Substitutions in a nanobody against FliS

The target is the flagellar secretion chaperone FliS from Gammaproteobacteria.

Target sequence: MSPSSAALKQYAAVQVQSSVSEASPHRLTAMLFDGAIERINQAKGHMQRGELARQGELISAAMAIVAELAGSLNRDVAPQFVDHLDGLYDYIQRRLLEANRRQDLALLDEAGRLLGTVAEAWHAIGPDRPSAARAGA

Starting nanobody binder, numbered sequentially along the chain: QLQLVESGGGLVQAGGSMRLSCAASGFTFPPEMGWHRQAPGKQRELVAKILLTVTEYDDSVKGRFTISRDNTKNTVYLQMNSLKVEDTAVYYCAAIVYGSGEAYEYWGQGTQVTVSS

Predicted complex (target, then binder):
């Protein structure tokens, strides 16, 4: 087993939290990532156009979704790794907050890039593993 | 305290291969780790990094170098193939740890890689 595969299994073990929904835990988590990323991308457009009210709504929604991701971490599986991931989610939320306060597109891009990387790692361990997604976005 | 120790450097002929290792201690699974290099008289430059499982490479090493990690050994590797004289440098392991809303950078002491023609 490659080192990347072992890291993927460990990431899956700490991120997934069961729900009563008919969607799989992996799919529910993927929807949260996609939802947060979509809102960040929309907020970038509004920030570039100076549309501050809409920018703030979308960034606040993205921060709430990241908080949901952080709250779903299973600390019993790998507590030190969970601490690292929790720290990363906290950093992303603070970058989103600061990007909104300062209308700073670079901070928004950083937050989006980091969250997108975590999402890419998550998608790579699902049952519908798209072959191209591991190399991109 | 997070400490990073590189190993595996040395002398290699052009066209050859070499694997660098970086053992992390004090932290388990730093989420972001990478390799940088500094040739004599030049600035330190990114070679490869890995955030969780996602890799990124400098264009000059794409297709020749591979970064990977082994969480059971808390170690990150740089497999370097098709080495060129231009790859001669001190190679540094780096880690970024995220906490308290900040990003903290940690650096190893470096390991010399020399590629002879």
């Amino acid at each position: 087993m490659s080192p990347s595969s072992a890291a993927l299994k460990q990431y899956a073990a700490v991120q997934v939290q069961s729900s009563v929904s008919e969607a799989s835990p992996h799919r529910l988590t993927a929807m949260l990532f996609d939802g947060a990323i979509e809102r960040i991308n929309q907020a970038k457009g509004h920030m570039q156009r100076g549309e501050l009210a809409r920018q703030g709504e979308l960034i606040s929604a993205a921060m709430a979704i990241v908080a949901e991701l952080a709250g779903s971490l299973n600390r019993d599986v790998a507590p030190q790794f969970v601490d690292h991931l929790d720290g990363l989610y906290d950093y992303i939320q603070r970058r989103l907050l600061e990007a909104n306060r300062r209308q700073d597109l670079a901070l928004l891009d950083e937050a989006g890039r980091l969250l997108g990387t975590v999402a890419e790692a998550w998608h790579a361990i699902g049952p519908d593993r798209p072959s191209a997604a591991r190399a991109g976005a | 305290q997070l400490q990073l120790v590189e190993s595996g450097g040395g002398l290699v002929q052009a066209g050859g291969s070499m694997r660098l290792s970086c053992a992390a201690s004090g932290f388990t699974f730093p989420p972001e780790m990478g390799w940088h290099r500094q040739a004599p008289g030049k600035q330190r430059e990114l070679v490869a990094k890995i955030l969780l499982t996602v890799t990124e490479y400098d264009d000059s090493v794409k297709g020749r170098f591979t970064i990977s990690r082994d969480n059971t050994k808390n170690t990150v590797y740089l497999q370097m193939n098709s080495l060129k004289v231009e790859d001669t440098a001190v190679y540094y392991c780096a880690a970024i740890v995220y906490g308290s809303g900040e990003a903290y950078e940690y650096w190893g002491q470096g390991t010399q890689v020399t590629v002879s023609s």

All structures and binding effects described here are computed, and none is measured.

1. Q: With the starting binder as the parent, what happens on changing F to N at position 27 in CDR1, L to S at position 51 in CDR2, and G to R at position 101 in CDR3? A: The predicted effect is strongly negative, and the parent stays. In the parent, binder F27 rests against target H84, binder L51 lies against target T117, and the backbone of binder G101 hydrogen bonds to target D90. The mutant cannot be placed reliably on FliS, so its contacts are unknown. Trading hydrophobic side chains for smaller polar ones could cost packing, and arginine could crowd the glycine site, but no single substitution can be blamed.

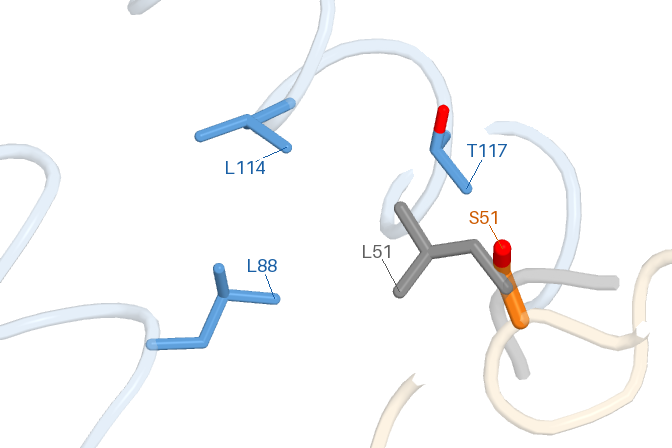
L to S at binder position 51 is shown near target L88, L114 and T117, with the old side chain gray, the new one orange and the target residues blue. These views use one predicted model apiece and draw its polar contacts as dashes; only those that persist from model to model count as bonds in the text.

2. Q: What does P to V at position 31 in CDR1 do? A: The predicted effect is about neutral, so proline remains. Binder P31 sits against target H84, and valine keeps that contact while also reaching target F81. Both side chains are compact and nonpolar, and the added contact may be too modest to matter.

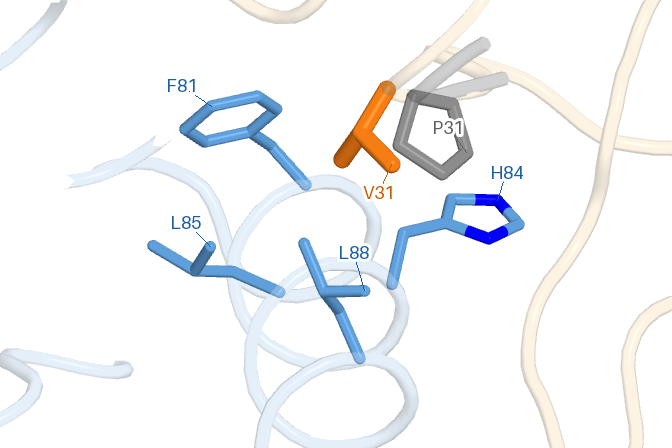
P to V at binder position 31 is shown with target F81, H84, L85 and L88.

3. Q: How does the binder fare with T to A at position 53 in CDR2? A: Essentially no change is predicted, and the parent is kept. Threonine lies against target A7 and L8, whereas alanine only grazes target A121. Elsewhere, binder F29 gains packing and a backbone hydrogen bond with target H84, while binder T28 loses its hydrogen bond to target Q80. The gains may offset the losses, or the contacts near the target's N terminus may contribute little.

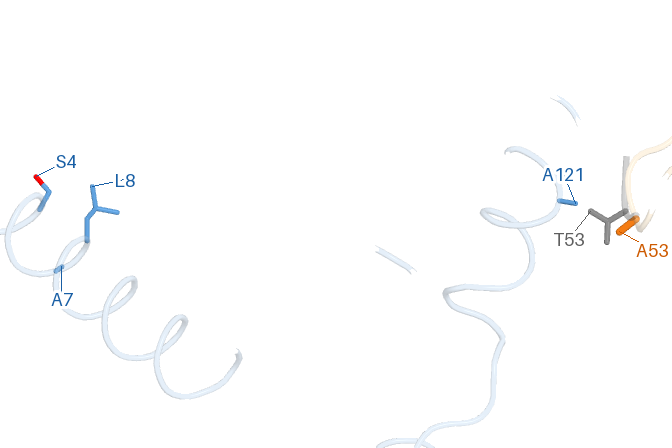
T to A at binder position 53 is shown with target S4, A7, L8 and A121.

4. Q: What follows from A to I at position 103 in CDR3? A: This substitution has a large negative predicted effect and is dropped. Alanine sets its methyl group against target Y91, while the isoleucine mutant has no dependable bound arrangement. A plausible reading is that the space beside this aromatic ring accepts a small side chain but cannot hold a larger, branched one.

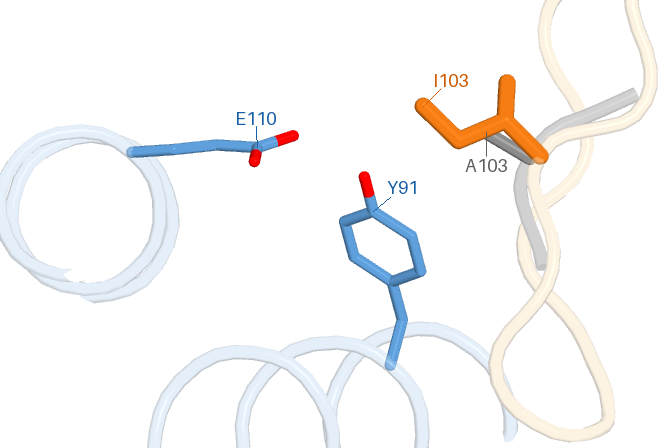
A to I at binder position 103 is shown with target Y91 and E110.

5. Q: What is the result of combining F to M at position 29, L to W at position 51, and Y to L at position 98? A: Together they have a strongly negative predicted effect, leaving the parent in place. In the parent, binder F29 in CDR1 meets target Q10 and F81, binder L51 meets target T117, and binder Y98 in CDR3 lies across target L88, Y91 and L114. The mutant's placement is too uncertain to assign contacts. All the new side chains are hydrophobic, which suggests that shape matters as well as nonpolar character, although their separate effects are unknown.

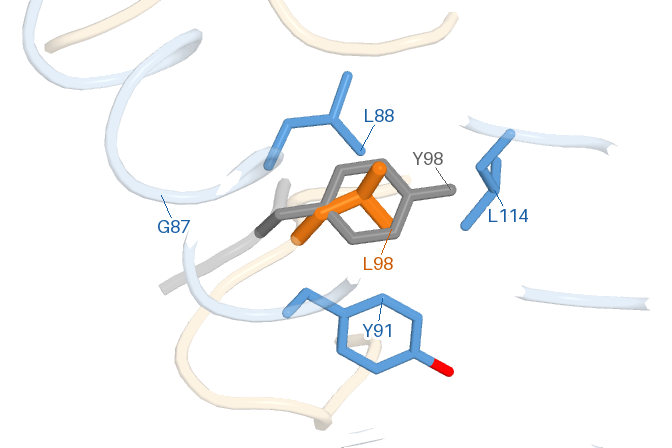
Y to L at binder position 98 is shown near target G87, L88, Y91 and L114, with the mutant laid onto the parent's pose.

6. Q: What about G to S at position 101? A: The predicted effect is negative, so glycine is retained. Its backbone hydrogen bonds to target D90 in the parent, but with serine no trustworthy complex emerges. Glycine fits tight spaces and adopts backbone angles that other residues resist, and either property may be needed here. That would also fit mutant 1, where arginine occupies this position alongside other substitutions.

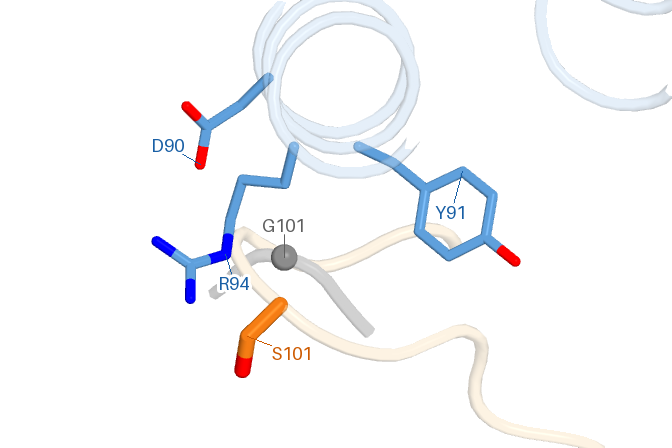
G to S at binder position 101 is shown with target D90, Y91 and R94.

7. Q: What does P to L at position 31 do? A: The predicted effect is positive, and this mutant becomes the parent. Where proline meets only target H84, leucine reaches target F81, H84, L85 and L88, a largely hydrophobic helical patch. Nearby, binder F29 gains a backbone hydrogen bond to target H84 and gives up its packing against target F81. Leucine extends farther than proline or valine, so it probably fills space that both leave open.

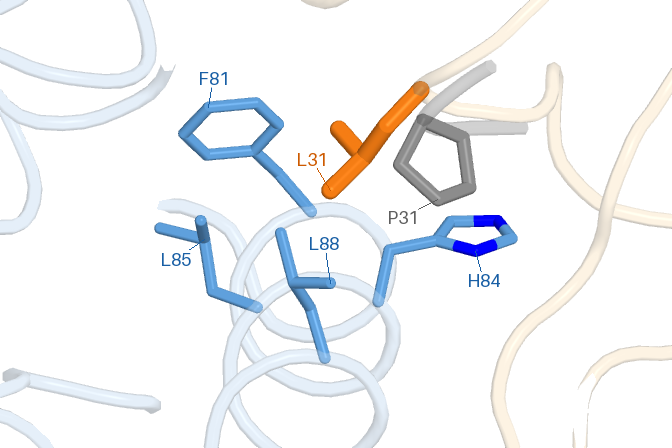
P to L at binder position 31 is shown with target F81, H84, L85 and L88.

8. Q: How does the binder respond to L to F at position 52 in CDR2? A: A large negative effect is predicted, and leucine stays. Both side chains contact target F81, V118 and A121, so the contact partners do not explain the result. The broad, rigid ring may simply fit this nonpolar site less comfortably than leucine does.

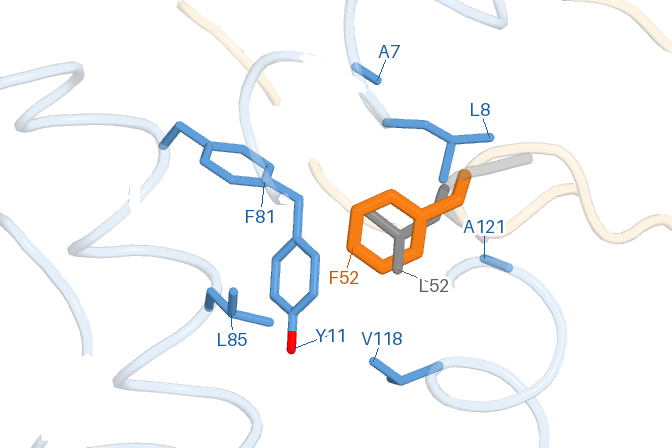
L to F at binder position 52 is shown with target residues including F81, L85, V118 and A121.

9. Q: What happens with F to N at position 27 on its own? A: Its predicted effect is positive, and the new parent carries both N27 and L31. In the outgoing parent, binder F27 no longer has a persistent contact with FliS. With asparagine, this position makes a backbone hydrogen bond to target Q80, while binder F29 loses its backbone bond to target H84. A small polar residue may suit a site where a ring has little to pack against. The result also shows why a combination such as mutant 1 cannot rule out each of its substitutions, especially once the parent has changed.

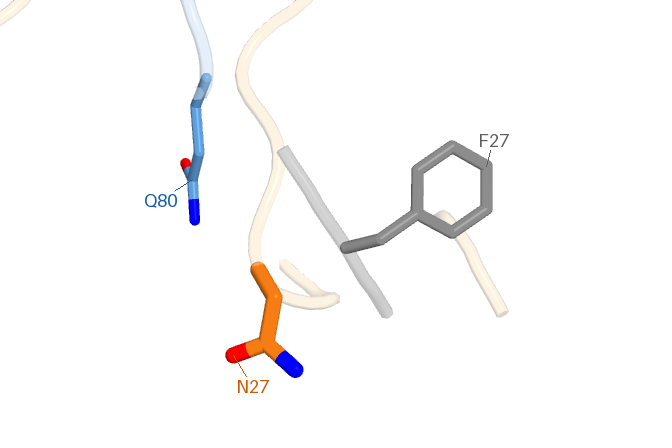
F to N at binder position 27 is shown with target Q80.

10. Q: What comes of L to F at position 31? A: The effect is predicted to be strongly negative, and the parent is unchanged. Phenylalanine keeps leucine's contacts with target F81, H84 and L85 but no longer meets target L88. The larger side chain thus covers no more of the patch, which suggests that its flat, rigid shape is a poorer match.

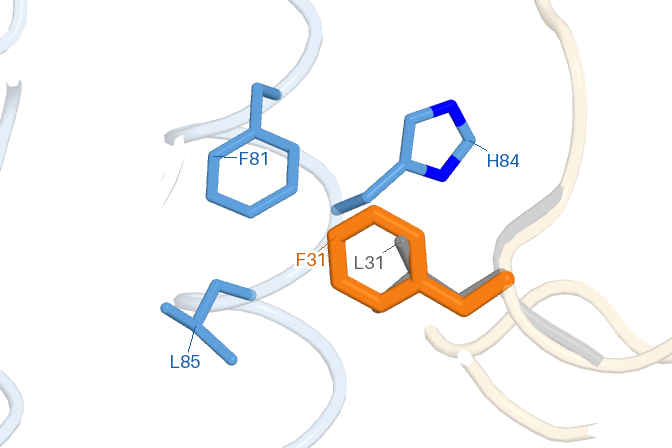
L to F at binder position 31 is shown near target F81, H84 and L85, with the parent laid onto the mutant's pose.

11. Q: What does L to P at position 31 do in the current parent? A: Restoring the starting residue has a large negative predicted effect, so leucine is kept. Proline touches target F81 and H84 but loses target L85 and L88. Binder V97 gains packing against target H84, which apparently does not compensate. Taken together, the variants at position 31 suggest that proline and valine are too short, phenylalanine is the wrong shape, and leucine has a suitable reach.

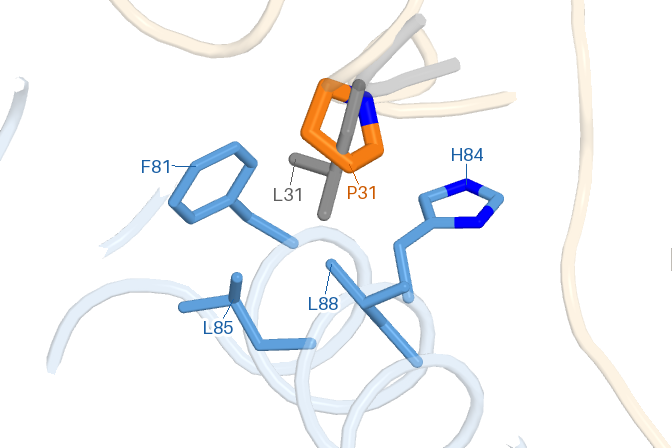
L to P at binder position 31 is shown with target F81, H84, L85 and L88.

12. Q: How do T to I at position 28, E to K at position 32, and E to A at position 102 act together? A: Their predicted effect is strongly negative, and none is carried forward. In the parent's CDR1, T28 hydrogen bonds to target H84 and binder E32 just brushes target L114. In CDR3, binder E102 makes only marginal contact with target Y91. How the mutant would sit on FliS is unresolved. Isoleucine lacks threonine's hydroxyl, and the other substitutions make the binder more positively charged, which could be unfavorable near target R113. The combination cannot distinguish these possibilities.

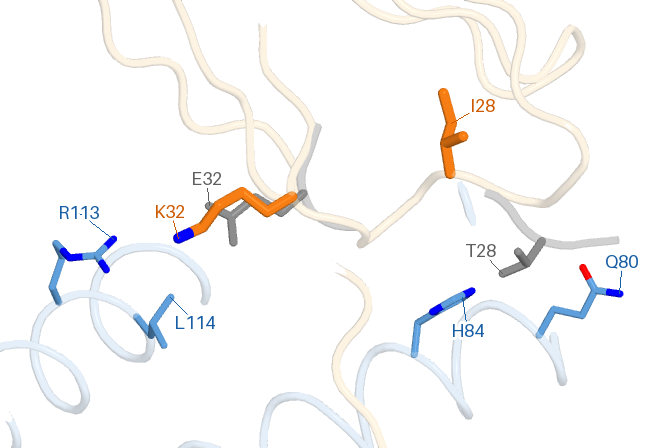
T to I at binder position 28 and E to K at position 32 are shown near target Q80, H84, R113 and L114, with the mutant laid onto the parent's pose.

13. Q: How do E to D at position 32, V to I at position 97, and G to R at position 99 act together? A: A positive effect is predicted, and all three pass into the parent. In CDR3, binder V97 only skims target H84, whereas the longer isoleucine packs against it. Binder E32 and G99 lightly touch target L114 and G87, respectively, and neither replacement holds a lasting contact. Added packing against the histidine ring is one possible explanation, but the other substitutions could influence loop shape or charge balance, so the credit belongs to the set.

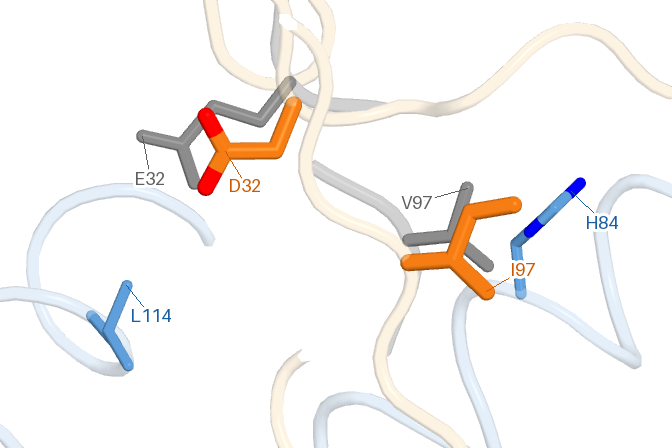
V to I at binder position 97 and E to D at position 32 are shown with target H84 and L114.

14. Q: What is the result of Y to H at position 98? A: The predicted effect is large and negative, so tyrosine remains. In this parent it lies over target G87, L88 and Y91. Histidine keeps target L88 and Y91 but loses target G87. Its smaller, more polar ring probably covers this nonpolar helical surface less well, although the contacts change only modestly for so large an effect.

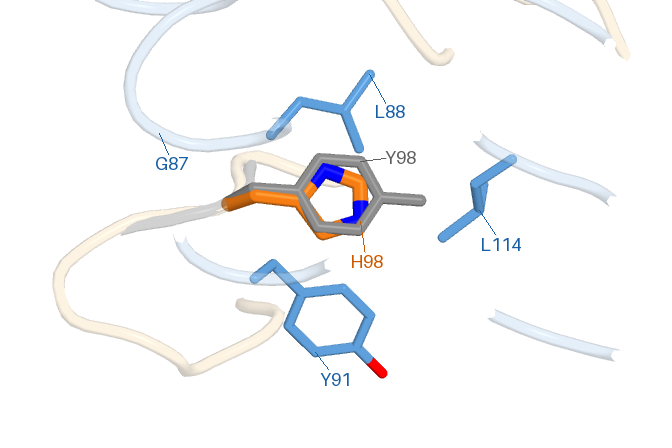
Y to H at binder position 98 is shown with target G87, L88, Y91 and L114.

15. Q: What happens with N to F at position 27, L to P at position 31, and D to E at position 32? A: Returning CDR1 to its starting sequence has a strongly negative predicted effect, and the parent stands. Position 27 trades its backbone hydrogen bond to target Q80 for packing against target H84. Position 31 keeps target H84 but loses target F81 and L85, and position 32 has no consistent contact with either side chain. Binder T28 swaps its hydrogen bond to target H84 for a backbone one and gains a bond to target Q80. Binder F29 also gains a backbone bond to target H84, while binder I97 loses its packing there. The new hydrogen bonds seem unable to replace the lost hydrophobic packing, in line with mutant 11, though the substitutions are not separated here.

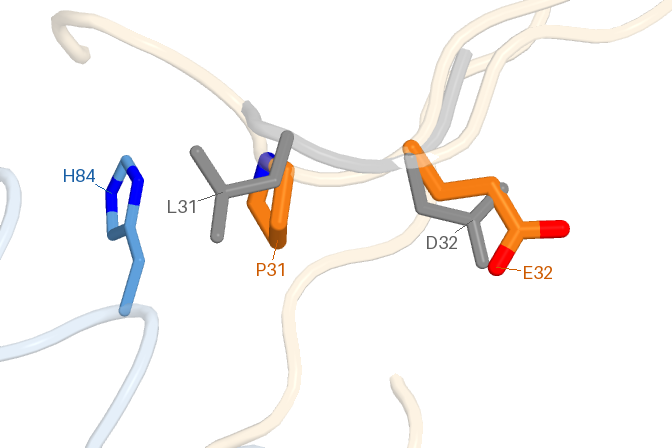
L to P at binder position 31 and D to E at position 32 are shown near target H84, with the parent laid onto the mutant's pose.

The best design overall is mutant 13, which is predicted to bind far better than the starting nanobody and has a confidently modelled interface. It carries F to N at position 27, P to L at position 31, E to D at position 32, V to I at position 97, and G to R at position 99.

Final sequence: QLQLVESGGGLVQAGGSMRLSCAASGNTFPLDMGWHRQAPGKQRELVAKILLTVTEYDDSVKGRFTISRDNTKNTVYLQMNSLKVEDTAVYYCAAIIYRSGEAYEYWGQGTQVTVSS

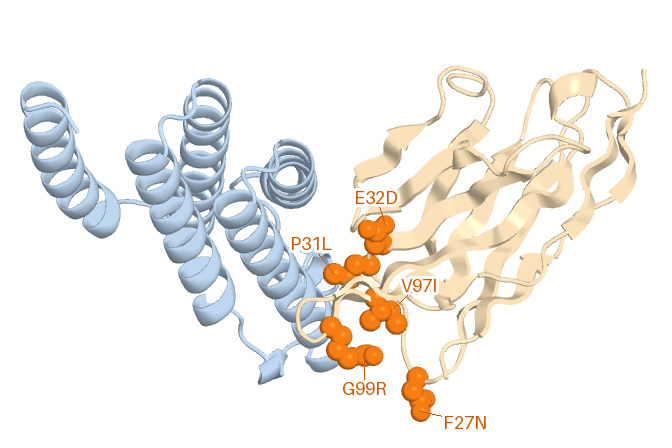
The whole final complex is shown with the target pale blue, the binder pale orange and the side chains that differ from the start as orange spheres.

Against FliS, the predictions favor closely fitted nonpolar side chains over a helical surface. Binder position 31 does best with leucine, which in the final design meets target F81, H84 and L85. Position 52 also prefers leucine, against target F81, V118 and A121, and position 98 prefers tyrosine, over target G87, L88 and Y91. Further packing comes from binder L51 on target L88 and T117, binder V54 on target T117, E120 and A121, and binder I97 on target H84, although none of these is tested alone.

Around this core, the predictions favor small or polar residues. These are asparagine at position 27, with a backbone hydrogen bond to target Q80, glycine at position 101, with one to target D90, and alanine at position 103, beside target Y91. Binder T28 adds a hydrogen bond to target H84, whose separate value is unknown. The predictions argue against phenylalanine at position 31 or 52, a return to proline at 31, histidine at 98, a side chain at 101 and extra bulk at 103.